# Reading the interface between a minibinder and a DUF371 protein

The target is a DUF371 domain-containing protein from the Asgard group, and the sequence used here may be one domain of it.

Target sequence: MFHCSFTARGHENILATHKTTLELTSEKTLTKRGNCIVGVASSLTLDQFDQKIKKIVKSENTRIILHMNIDSVCEVIEGRGSRGLTYTDQKSMVIRKSSFECDRTLMVNADKASVDLKRDFVQLAKDPRRVILCKIDFLIE

The site consists mostly of loops, with a few strand residues between them. It mixes charged groups, small polar side chains and some nonpolar surface. The binder is a 71-residue minibinder with two helices.

Starting binder sequence: DDDDDDEDEEEIDSRQAKRLLEDLLGEFIFLIKQFKEAKKNGDGHDAKKVAKELKEILEQFEEFLEELFKQ

A model of the two together, with the target as the first chain:
Amino acid sequence: MFHCSFTARGHENILATHKTTLELTSEKTLTKRGNCIVGVASSLTLDQFDQKIKKIVKSENTRIILHMNIDSVCEVIEGRGSRGLTYTDQKSMVIRKSSFECDRTLMVNADKASVDLKRDFVQLAKDPRRVILCKIDFLIE
Amino acid sequence: DDDDDDEDEEEIDSRQAKRLLEDLLGEFIFLIKQFKEAKKNGDGHDAKKVAKELKEILEQFEEFLEELFKQ
């Protein structure tokens, strides 16, 4: 079992309306076109994960669980690893409900996309002064 | 496209649109491969499931194009 903690920030243009993906990005800028992005200025990128984590996520048996908290409001999203996950991107962390994998993919077969987040959480995330406390658990089964 | 603070809104918007399109294309190509594999293996149940996912991706392409040409 492995854990990782980091932060992201709110942004006024966060919509969280994309039907199949959810993204945290290290970039500080966002237009409403980026409707899968739910946090900016992420302090961690996929490339920065420990090599042990990069190895275990290459398995469908690895559960990947993202926790996001703004004040007392929380979201929990669970998906799986996959053989093709590289964890090499330097900007994006993408949660996908589908099984599509690329260099930007954090997890596949997720139980939520950005559209599925509680609107109370999204409303808080629209404030650029908000800090989003993030934790990812990696559970080998 | 590495300059966060001095980019104008059109440049940021174009980058976000490109990223969304790349994701849609990647998902589409991936699903086509899965569909071909299911048909090759004679797995009609999996082929139906992938076809449903393909329909959802095509709907997202349509929505993306509508939003792109609204401007």
């Amino acid at each position: 079992m492995f854990h990782c903690s980091f932060t992201a920030r709110g942004h006024e243009n966060i919509l969280a309306t994309h039907k199949t993906t959810l993204e945290l990005t290290s970039e500080k800028t966002l237009t409403k076109r980026g409707n899968c992005i739910v946090g900016v200025a992420s302090s961690l990128t996929l490339d920065q994960f420990d090599q042990k984590i990069k190895k275990i996520v290459k398995s469908e048996n690895t559960r990947i669980i993202l926790h996001m908290n703004i004040d007392s409001v929380c979201e929990v999203i669970e998906g799986r690893g996959s053989r093709g996950l590289t964890y090499t991107d330097q900007k994006s962390m993408v949660i996908r409900k589908s099984s599509f994998e690329c260099d930007r993919t954090l997890m596949v077969n997720a139980d939520k996309a950005s559209v599925d987040l509680k609107r109370d959480f999204v409303q808080l995330a629209k404030d650029p002064r908000r800090v989003i406390l993030c934790k990812i658990d990696f559970l080998i089964e | 496209d590495d300059d966060d603070d001095d980019e104008d809104e059109e440049e940021i918007d174009s980058r976000q649109a490109k990223r969304l399109l790349e994701d849609l294309l990647g998902e589409f190509i991936f699903l086509i491969k899965q569909f071909k594999e299911a048909k090759k293996n004679g797995d009609g149940h999996d082929a139906k499931k992938v076809a449903k996912e393909l329909k959802e991706i095509l709907e997202q392409f349509e929505e993306f194009l509508e939003e792109l040409f609204k401007q």

At the start, the binder's first helix runs from the target's Thr29–Gly34 loop, past Arg96 and Arg104, to the target's Ser98–Phe100 loop. The second helix reaches the target's Lys19. All structures and binding effects described here are computed, not measured in a laboratory.

Every replacement is in the binder. Each mutant is built on, and compared with, the best design so far, called the current lead. Both chains begin with a glutamate at position 27, so watch which one is meant.

## Isoleucine 12 to leucine, phenylalanine 30 to histidine

In the first helix, Ile12 rests against the target's Thr29, Leu30 and Thr31, and Phe30 against the target's Ser99 and Phe100. The pair of replacements is predicted to render the binder more potent, and this mutant becomes the current lead.

Leu12 keeps the same partners. His30 preserves the packing and adds a hydrogen bond to the target's Ser99. A polar ring plausibly suits this half-polar patch, although neither replacement is tested alone.

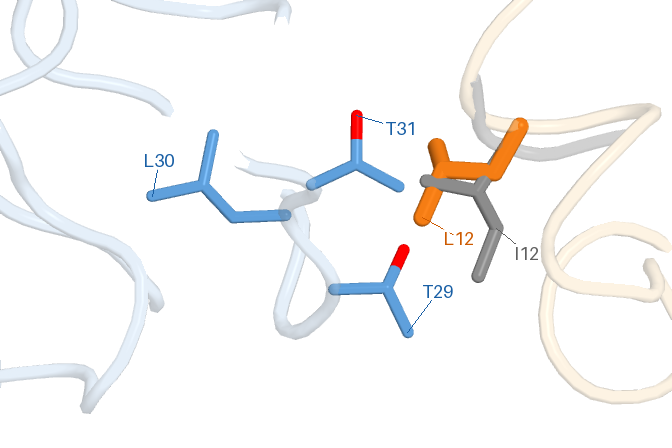
Isoleucine 12 to leucine beside the target's Thr29, Leu30 and Thr31, with the old side chain gray, the new one orange and target residues blue. Only one of the repeated predictions is pictured each time, with dashes for its possible hydrogen bonds; the text goes by what most predictions agree on, which may be fewer bonds.

## Leucine 12 to proline, glutamine 16 to asparagine

Leu12 lies along the target's Thr29–Thr31, while Gln16 packs against the target's Leu30 and Arg33 and hydrogen-bonds to Thr31 and Gly34. When the two replacements are modeled, the complex is destabilized.

Pro12 retains only the target's Thr29, and the shorter Asn16 keeps its bonds to Thr31 but loses Leu30 and the bond to Gly34. Reduced reach may be responsible, and proline can also disturb a helix.

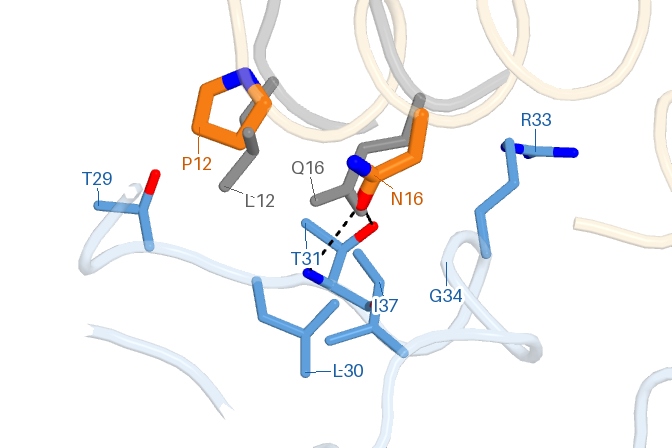
Leucine 12 to proline and glutamine 16 to asparagine, with the target's Thr29–Thr31, Arg33 and Gly34.

## Leucine 68 to lysine, glutamine 71 to tyrosine

Late in the second helix, Leu68 grazes the target's Arg33, and the terminal Gln71 has no lasting partner. Relative to the current lead, predicted binding deteriorates.

The contacts are essentially unchanged and do not explain the loss.

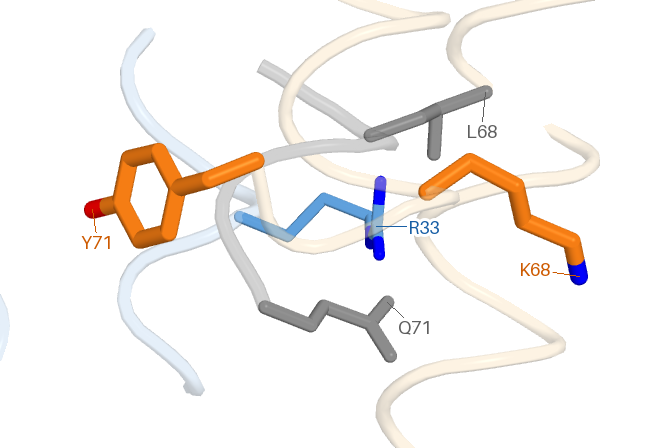
Leucine 68 to lysine and glutamine 71 to tyrosine, with the target's Arg33.

## Leucine 12 to methionine, arginine 19 to lysine, histidine 30 to tyrosine, glutamine 60 to arginine

Leu12 and His30 hold loops at either end of the site. Arg19 forms a salt bridge with the target's Glu27, and Gln60 brushes the target's His18 and Thr20. Our model suggests that these replacements hinder recognition of the target.

The binder adopts a different pose. Met12 and Arg60 have no steady contacts, Lys19 pairs with the target's Glu23, and Tyr30 moves to the target's Thr20, Lys97 and Ser98. With so much shifting, no single replacement can be blamed.

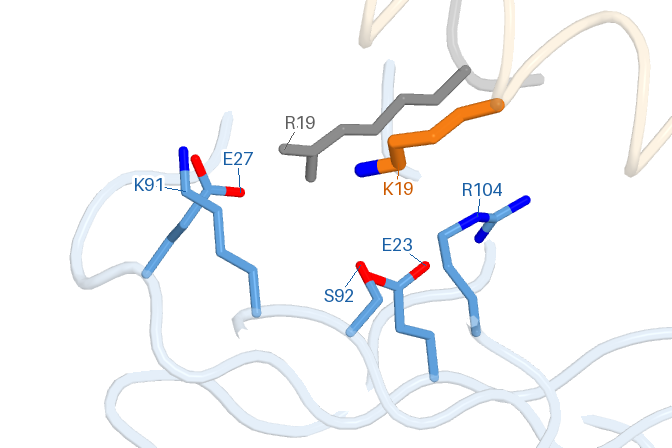
Arginine 19 to lysine, with the target's Glu23, Glu27, Lys91 and Arg104.

## Glutamate 27 to arginine, histidine 30 to isoleucine

The binder's Glu27 pairs with the target's Arg96, hydrogen-bonds to Ser98 and leans on Phe100. His30 bonds to the target's Ser99. These replacements render the binder less potent in the prediction.

Arg27 turns to the target's Thr20 and Ser98, while Ile30 packs without a hydrogen bond. The binder's Asp23 also loses its salt bridge to the target's Arg104. An added positive charge probably fits poorly near the target's arginines.

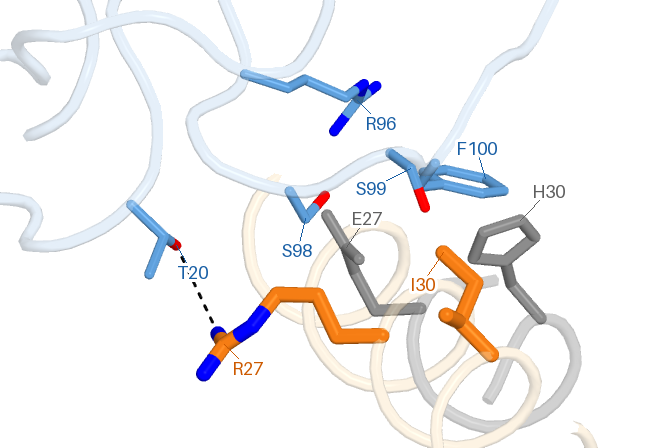
Glutamate 27 to arginine and histidine 30 to isoleucine, with the target's Thr20, Arg96 and Ser98–Phe100.

## Arginine 19 to lysine, glutamate 67 to glutamine

Arg19 bridges to the target's Glu27 while sitting near the like-charged Lys91. Glu67 makes a backbone hydrogen bond with the target's Arg33. Modeling this pair destabilizes the complex.

Lys19 again switches to the target's Glu23 and lies against Arg104, and Gln67 only skims Arg33. Lysine may not reproduce arginine's reach and broad bonding group, but the lost bond at position 67 could matter too.

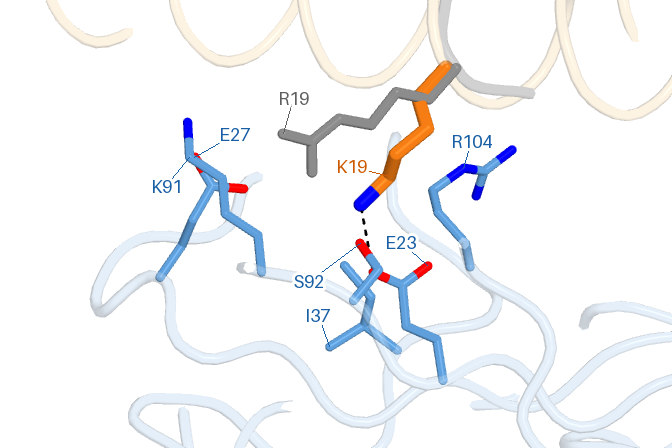
Arginine 19 to lysine, with the target's Glu23, Glu27, Ser92 and Arg104.

## Glutamate 9 to aspartate, leucine 12 to isoleucine, histidine 30 to leucine, leucine 68 to tryptophan

Glu9 and Leu68 lightly touch the target's Thr31 and Arg33, respectively. Leu12 covers the target's Thr29–Thr31, and His30 bonds to the target's Ser99. Against the current lead, computed binding deteriorates sharply.

Asp9 stays peripheral and Trp68 settles on the target's Arg33, but Ile12 keeps only Thr29. Leu30 of the binder packs without the hydrogen bond, which may account for part of the drop.

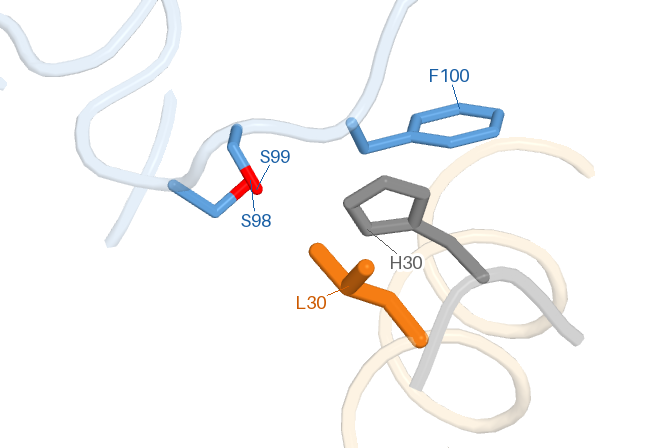
Histidine 30 to leucine, with the target's Ser98, Ser99 and Phe100.

## Leucine 12 to alanine, glutamine 34 to histidine

Leu12 packs along the target's Thr29–Thr31, and Gln34 just reaches the target's Ser99. The model suggests that these replacements have little effect on recognition, so the current lead stays.

Ala12 makes only faint contact and His34 has no steady partner, while the binder's Arg15 gains a hydrogen bond to the target's Thr29. Either the packing at position 12 contributes little, or this neighbor compensates.

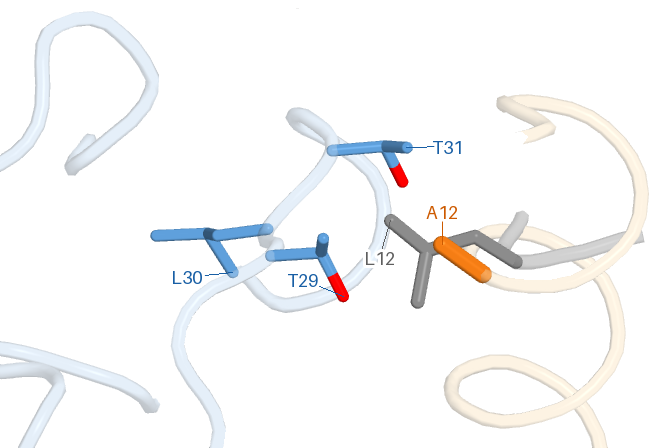
Leucine 12 to alanine, with the target's Thr29, Leu30 and Thr31.

## Arginine 15 to glutamine, glutamate 27 to aspartate

Arg15 forms a salt bridge with the target's Glu27. The binder's own Glu27 engages the target's Arg96, Ser98 and Phe100. The replacements are predicted to render the binder far less potent.

No reliable pose emerges, so new contacts cannot be read. Glutamine cannot form a salt bridge and aspartate has a shorter reach, which may weaken two attachment points at once.

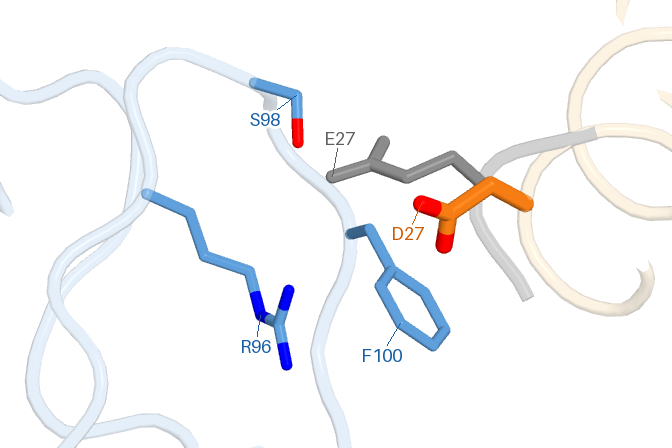
Glutamate 27 to aspartate, laid onto the earlier design's pose, with the target's Arg96, Ser98 and Phe100.

## Arginine 19 to phenylalanine, glycine 26 to phenylalanine

Arg19 pairs with the target's Glu27, and Gly26 sits at the edge of contact with the target's Phe100. When both become phenylalanine, the modeled complex is strongly destabilized.

The binder cannot be placed with confidence. Plausibly, one ring removes a useful charge and the other crowds a spot where glycine needs almost no room.

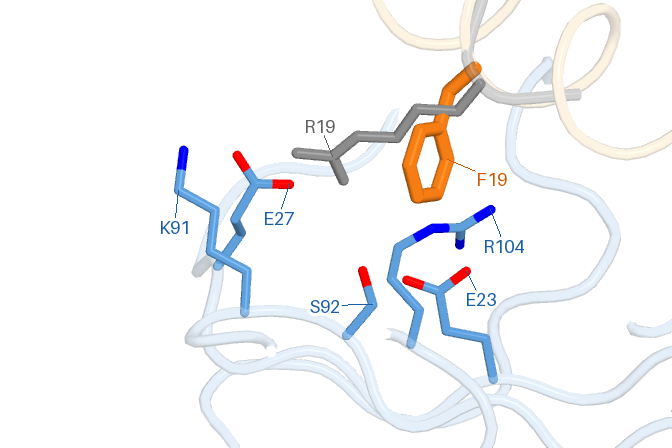
Arginine 19 to phenylalanine, with the target's Glu23, Glu27, Lys91 and Arg104.

## Glutamate 9 to arginine, glutamate 27 to methionine

Glu9 grazes the target's Thr31, while the binder's Glu27 contacts the target's Arg96, Ser98 and Phe100. Predicted binding falls well below that of the current lead.

Arg9 remains marginal, and Met27 keeps only the target's Phe100. Here the polar contacts disappear with nothing new to offset them, a possible cause alongside the charge reversal at position 9.

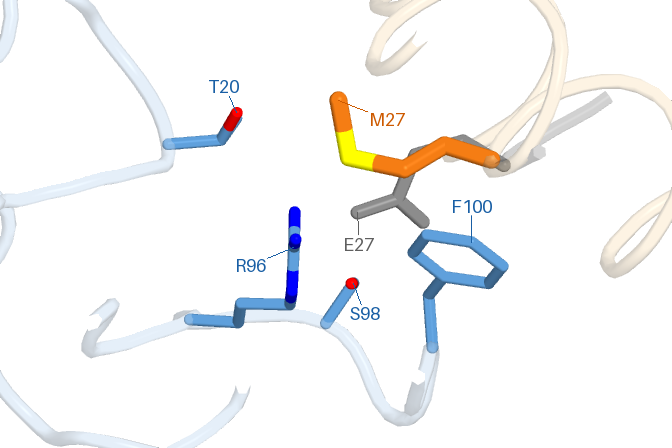
Glutamate 27 to methionine, with the target's Arg96, Ser98 and Phe100.

## Aspartate 13 to asparagine, glutamine 16 to phenylalanine, leucine 20 to methionine, glycine 26 to alanine

Asp13 forms a salt bridge with the target's Arg33, on which Leu20 also rests. Gln16 hydrogen-bonds to the target's Thr31 and Gly34, and Gly26 is close to the target's Phe100. Our model suggests that this set greatly hinders recognition.

Asn13 loses the salt bridge, and Phe16 packs broadly but gives up glutamine's hydrogen bonds. Met20 makes only glancing contacts, and Ala26 meets the target's Phe100. Extra packing apparently does not repay the polar bonds lost along this loop.

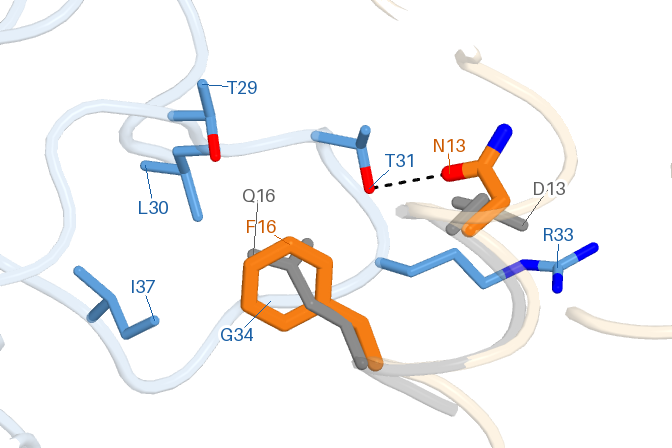
Aspartate 13 to asparagine and glutamine 16 to phenylalanine, with the target's Thr29–Thr31, Arg33, Gly34 and Ile37.

## Leucine 20 to methionine, leucine 24 to aspartate, asparagine 41 to aspartate, glutamate 53 to leucine

Leu20 rests on the target's Arg33. Leu24 and Asn41 in the first helix, and Glu53 in the second, have no steady partners. Together the replacements render the binder more potent in the prediction, and all four pass into the current lead.

Met20 lies against the target's Gly34 and Cys36, Asp24 hydrogen-bonds to the target's His18, and Leu53 packs on the target's Lys97 and Ser98. Asp41 makes no lasting contact. The binder's Glu27 trades its salt bridge with the target's Arg96 for a hydrogen bond to Thr20. Recruiting two idle positions probably helps, though the credit cannot be divided.

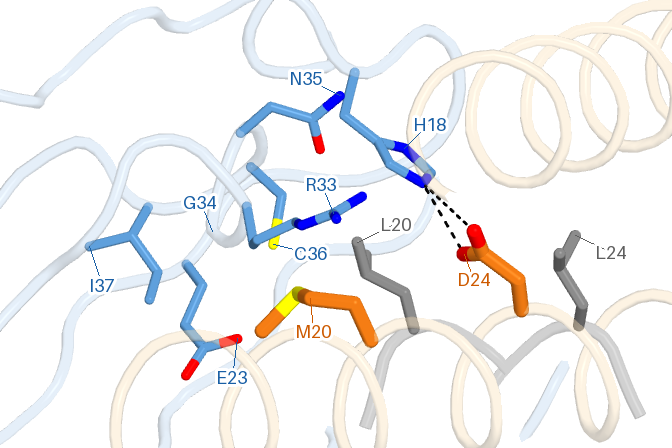
Leucine 20 to methionine and leucine 24 to aspartate, with the target's His18 and Arg33–Ile37.

## Histidine 30 to threonine, leucine 53 to threonine

His30 now bonds to both the side chain and backbone of the target's Ser99, and Leu53 covers the target's Lys97 and Ser98. With two threonines modeled, the complex is destabilized.

Thr30 packs but makes neither bond, and Thr53 hardly reaches the target. Threonine seems too short at both positions, even though the binder's Glu27 regains the target's Arg96.

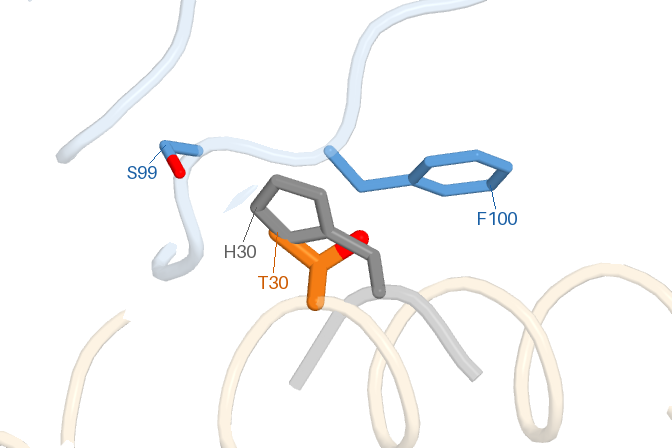
Histidine 30 to threonine, with the target's Ser99 and Phe100.

## Methionine 20 to aspartate, glutamate 27 to tryptophan

Met20 lies on the target's Gly34 and Cys36. The binder's Glu27 bonds to the target's Thr20 and Ser98 and packs against Phe100. Compared with the current lead, predicted binding deteriorates severely.

The mutant has no dependable pose. Aspartate may put a charge where nonpolar packing is preferred, and tryptophan may be too bulky for its space.

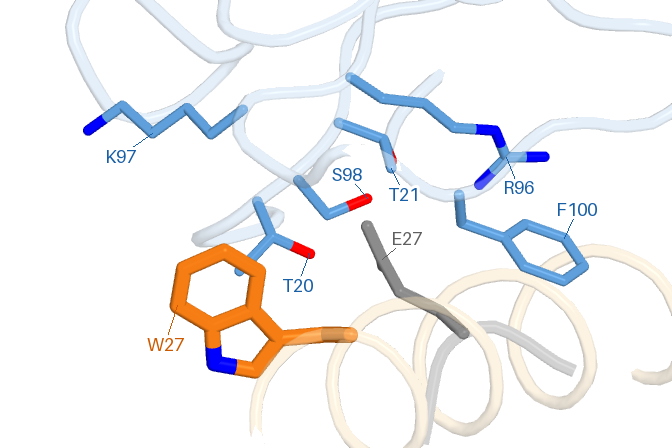
Glutamate 27 to tryptophan, with the target's Thr20, Arg96, Ser98 and Phe100.

## Glutamine 16 to arginine, glutamate 27 to methionine, isoleucine 57 to lysine, glutamate 59 to lysine

Gln16 bonds to the target's Thr29 and Thr31, and the binder's Glu27 to the target's Thr20 and Ser98. Ile57 brushes the target's His18 and Thr20, while Glu59 pairs with the target's Lys19. The model suggests that these replacements strongly hinder recognition.

The placement is too uncertain to yield contacts. All four changes make the binder more positive, which probably suits a site rich in lysine and arginine poorly.

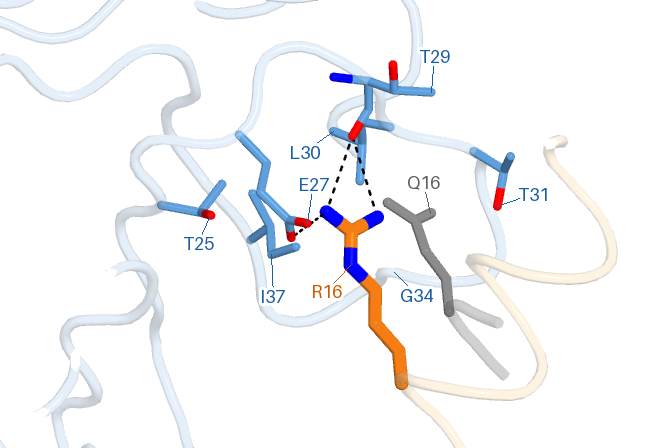
Glutamine 16 to arginine, with the target's Glu27, Thr29–Thr31 and Gly34.

## Glutamate 27 to valine, glutamate 56 to tyrosine

The binder's Glu27 bonds to the target's Thr20 and Ser98 and touches Phe100. Glu56, in the second helix, lies against the target's Lys19. These replacements are predicted to render the binder more potent, and the mutant becomes the current lead.

Val27 keeps only the target's Phe100, while Tyr56 covers both Lys19 and Thr20. The binder's Glu59 and Gln60 also gain packing on the target's Lys19. Met27 keeps the same lone contact in a poorer mutant, so valine's compactness, the tyrosine or the changed background may make the difference. Glutamate is evidently dispensable here, but valine alone cannot take the credit.

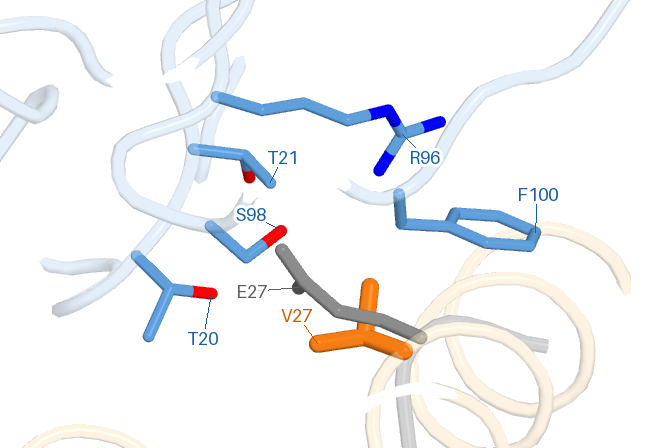
Glutamate 27 to valine, with the target's Thr20, Arg96, Ser98 and Phe100.

## The best design

This last mutant is the best overall, with a confidently modeled interface and far better predicted binding than the start. It carries forward Leu12, Met20, Asp24, Val27, His30, Asp41, Leu53 and Tyr56.

Final binder sequence: DDDDDDEDEEELDSRQAKRMLEDDLGVFIHLIKQFKEAKKDGDGHDAKKVAKLLKYILEQFEEFLEELFKQ

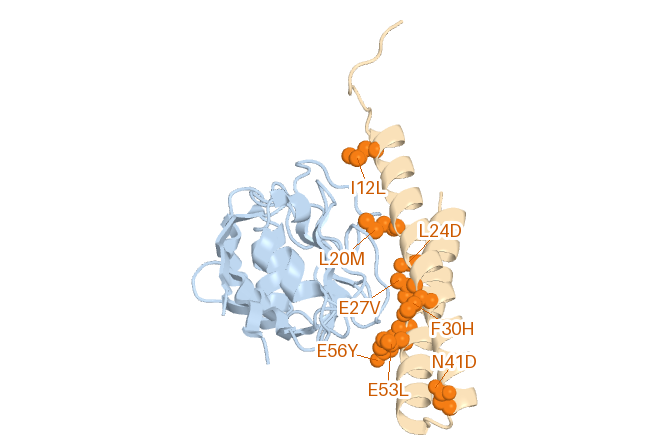
The whole final complex, with the target pale blue, the binder pale orange and side chains that differ from the start as orange spheres.

## What this target wants from a binder

The predictions favor a first helix that matches the target's polar groups along its length. The binder's Asp13 and Gln16 hold the loop around the target's Thr31 and Arg33. The binder's Arg15 and Arg19 finish paired with the target's Glu27 and Glu23, respectively, and the binder's Asp23 with the target's Arg96 and Arg104. Asp24 bonds to the target's His18. At position 30, a ring that both packs and bonds to the target's Ser99 is preferred, and every mutant that gives up this histidine fares worse.

Between these anchors, the predictions favor modest nonpolar side chains: methionine at 20 against the target's Gly34, Cys36 and Ile37, and valine at 27 against the target's Phe100, with tyrosine at 56 as its companion. Position 12 carries leucine but appears to tolerate alanine. On the second helix, Leu53 covers the target's Lys97 and Ser98, while Tyr56, Glu59 and Gln60 gather around the target's Lys19.

They disfavor extra positive charge near the target's basic residues, large rings at binder positions 16, 19, 26 and 27, and loss of the polar anchors. Because every mutant combines replacements, these preferences are inferences about individual positions and remain to be tested in the laboratory.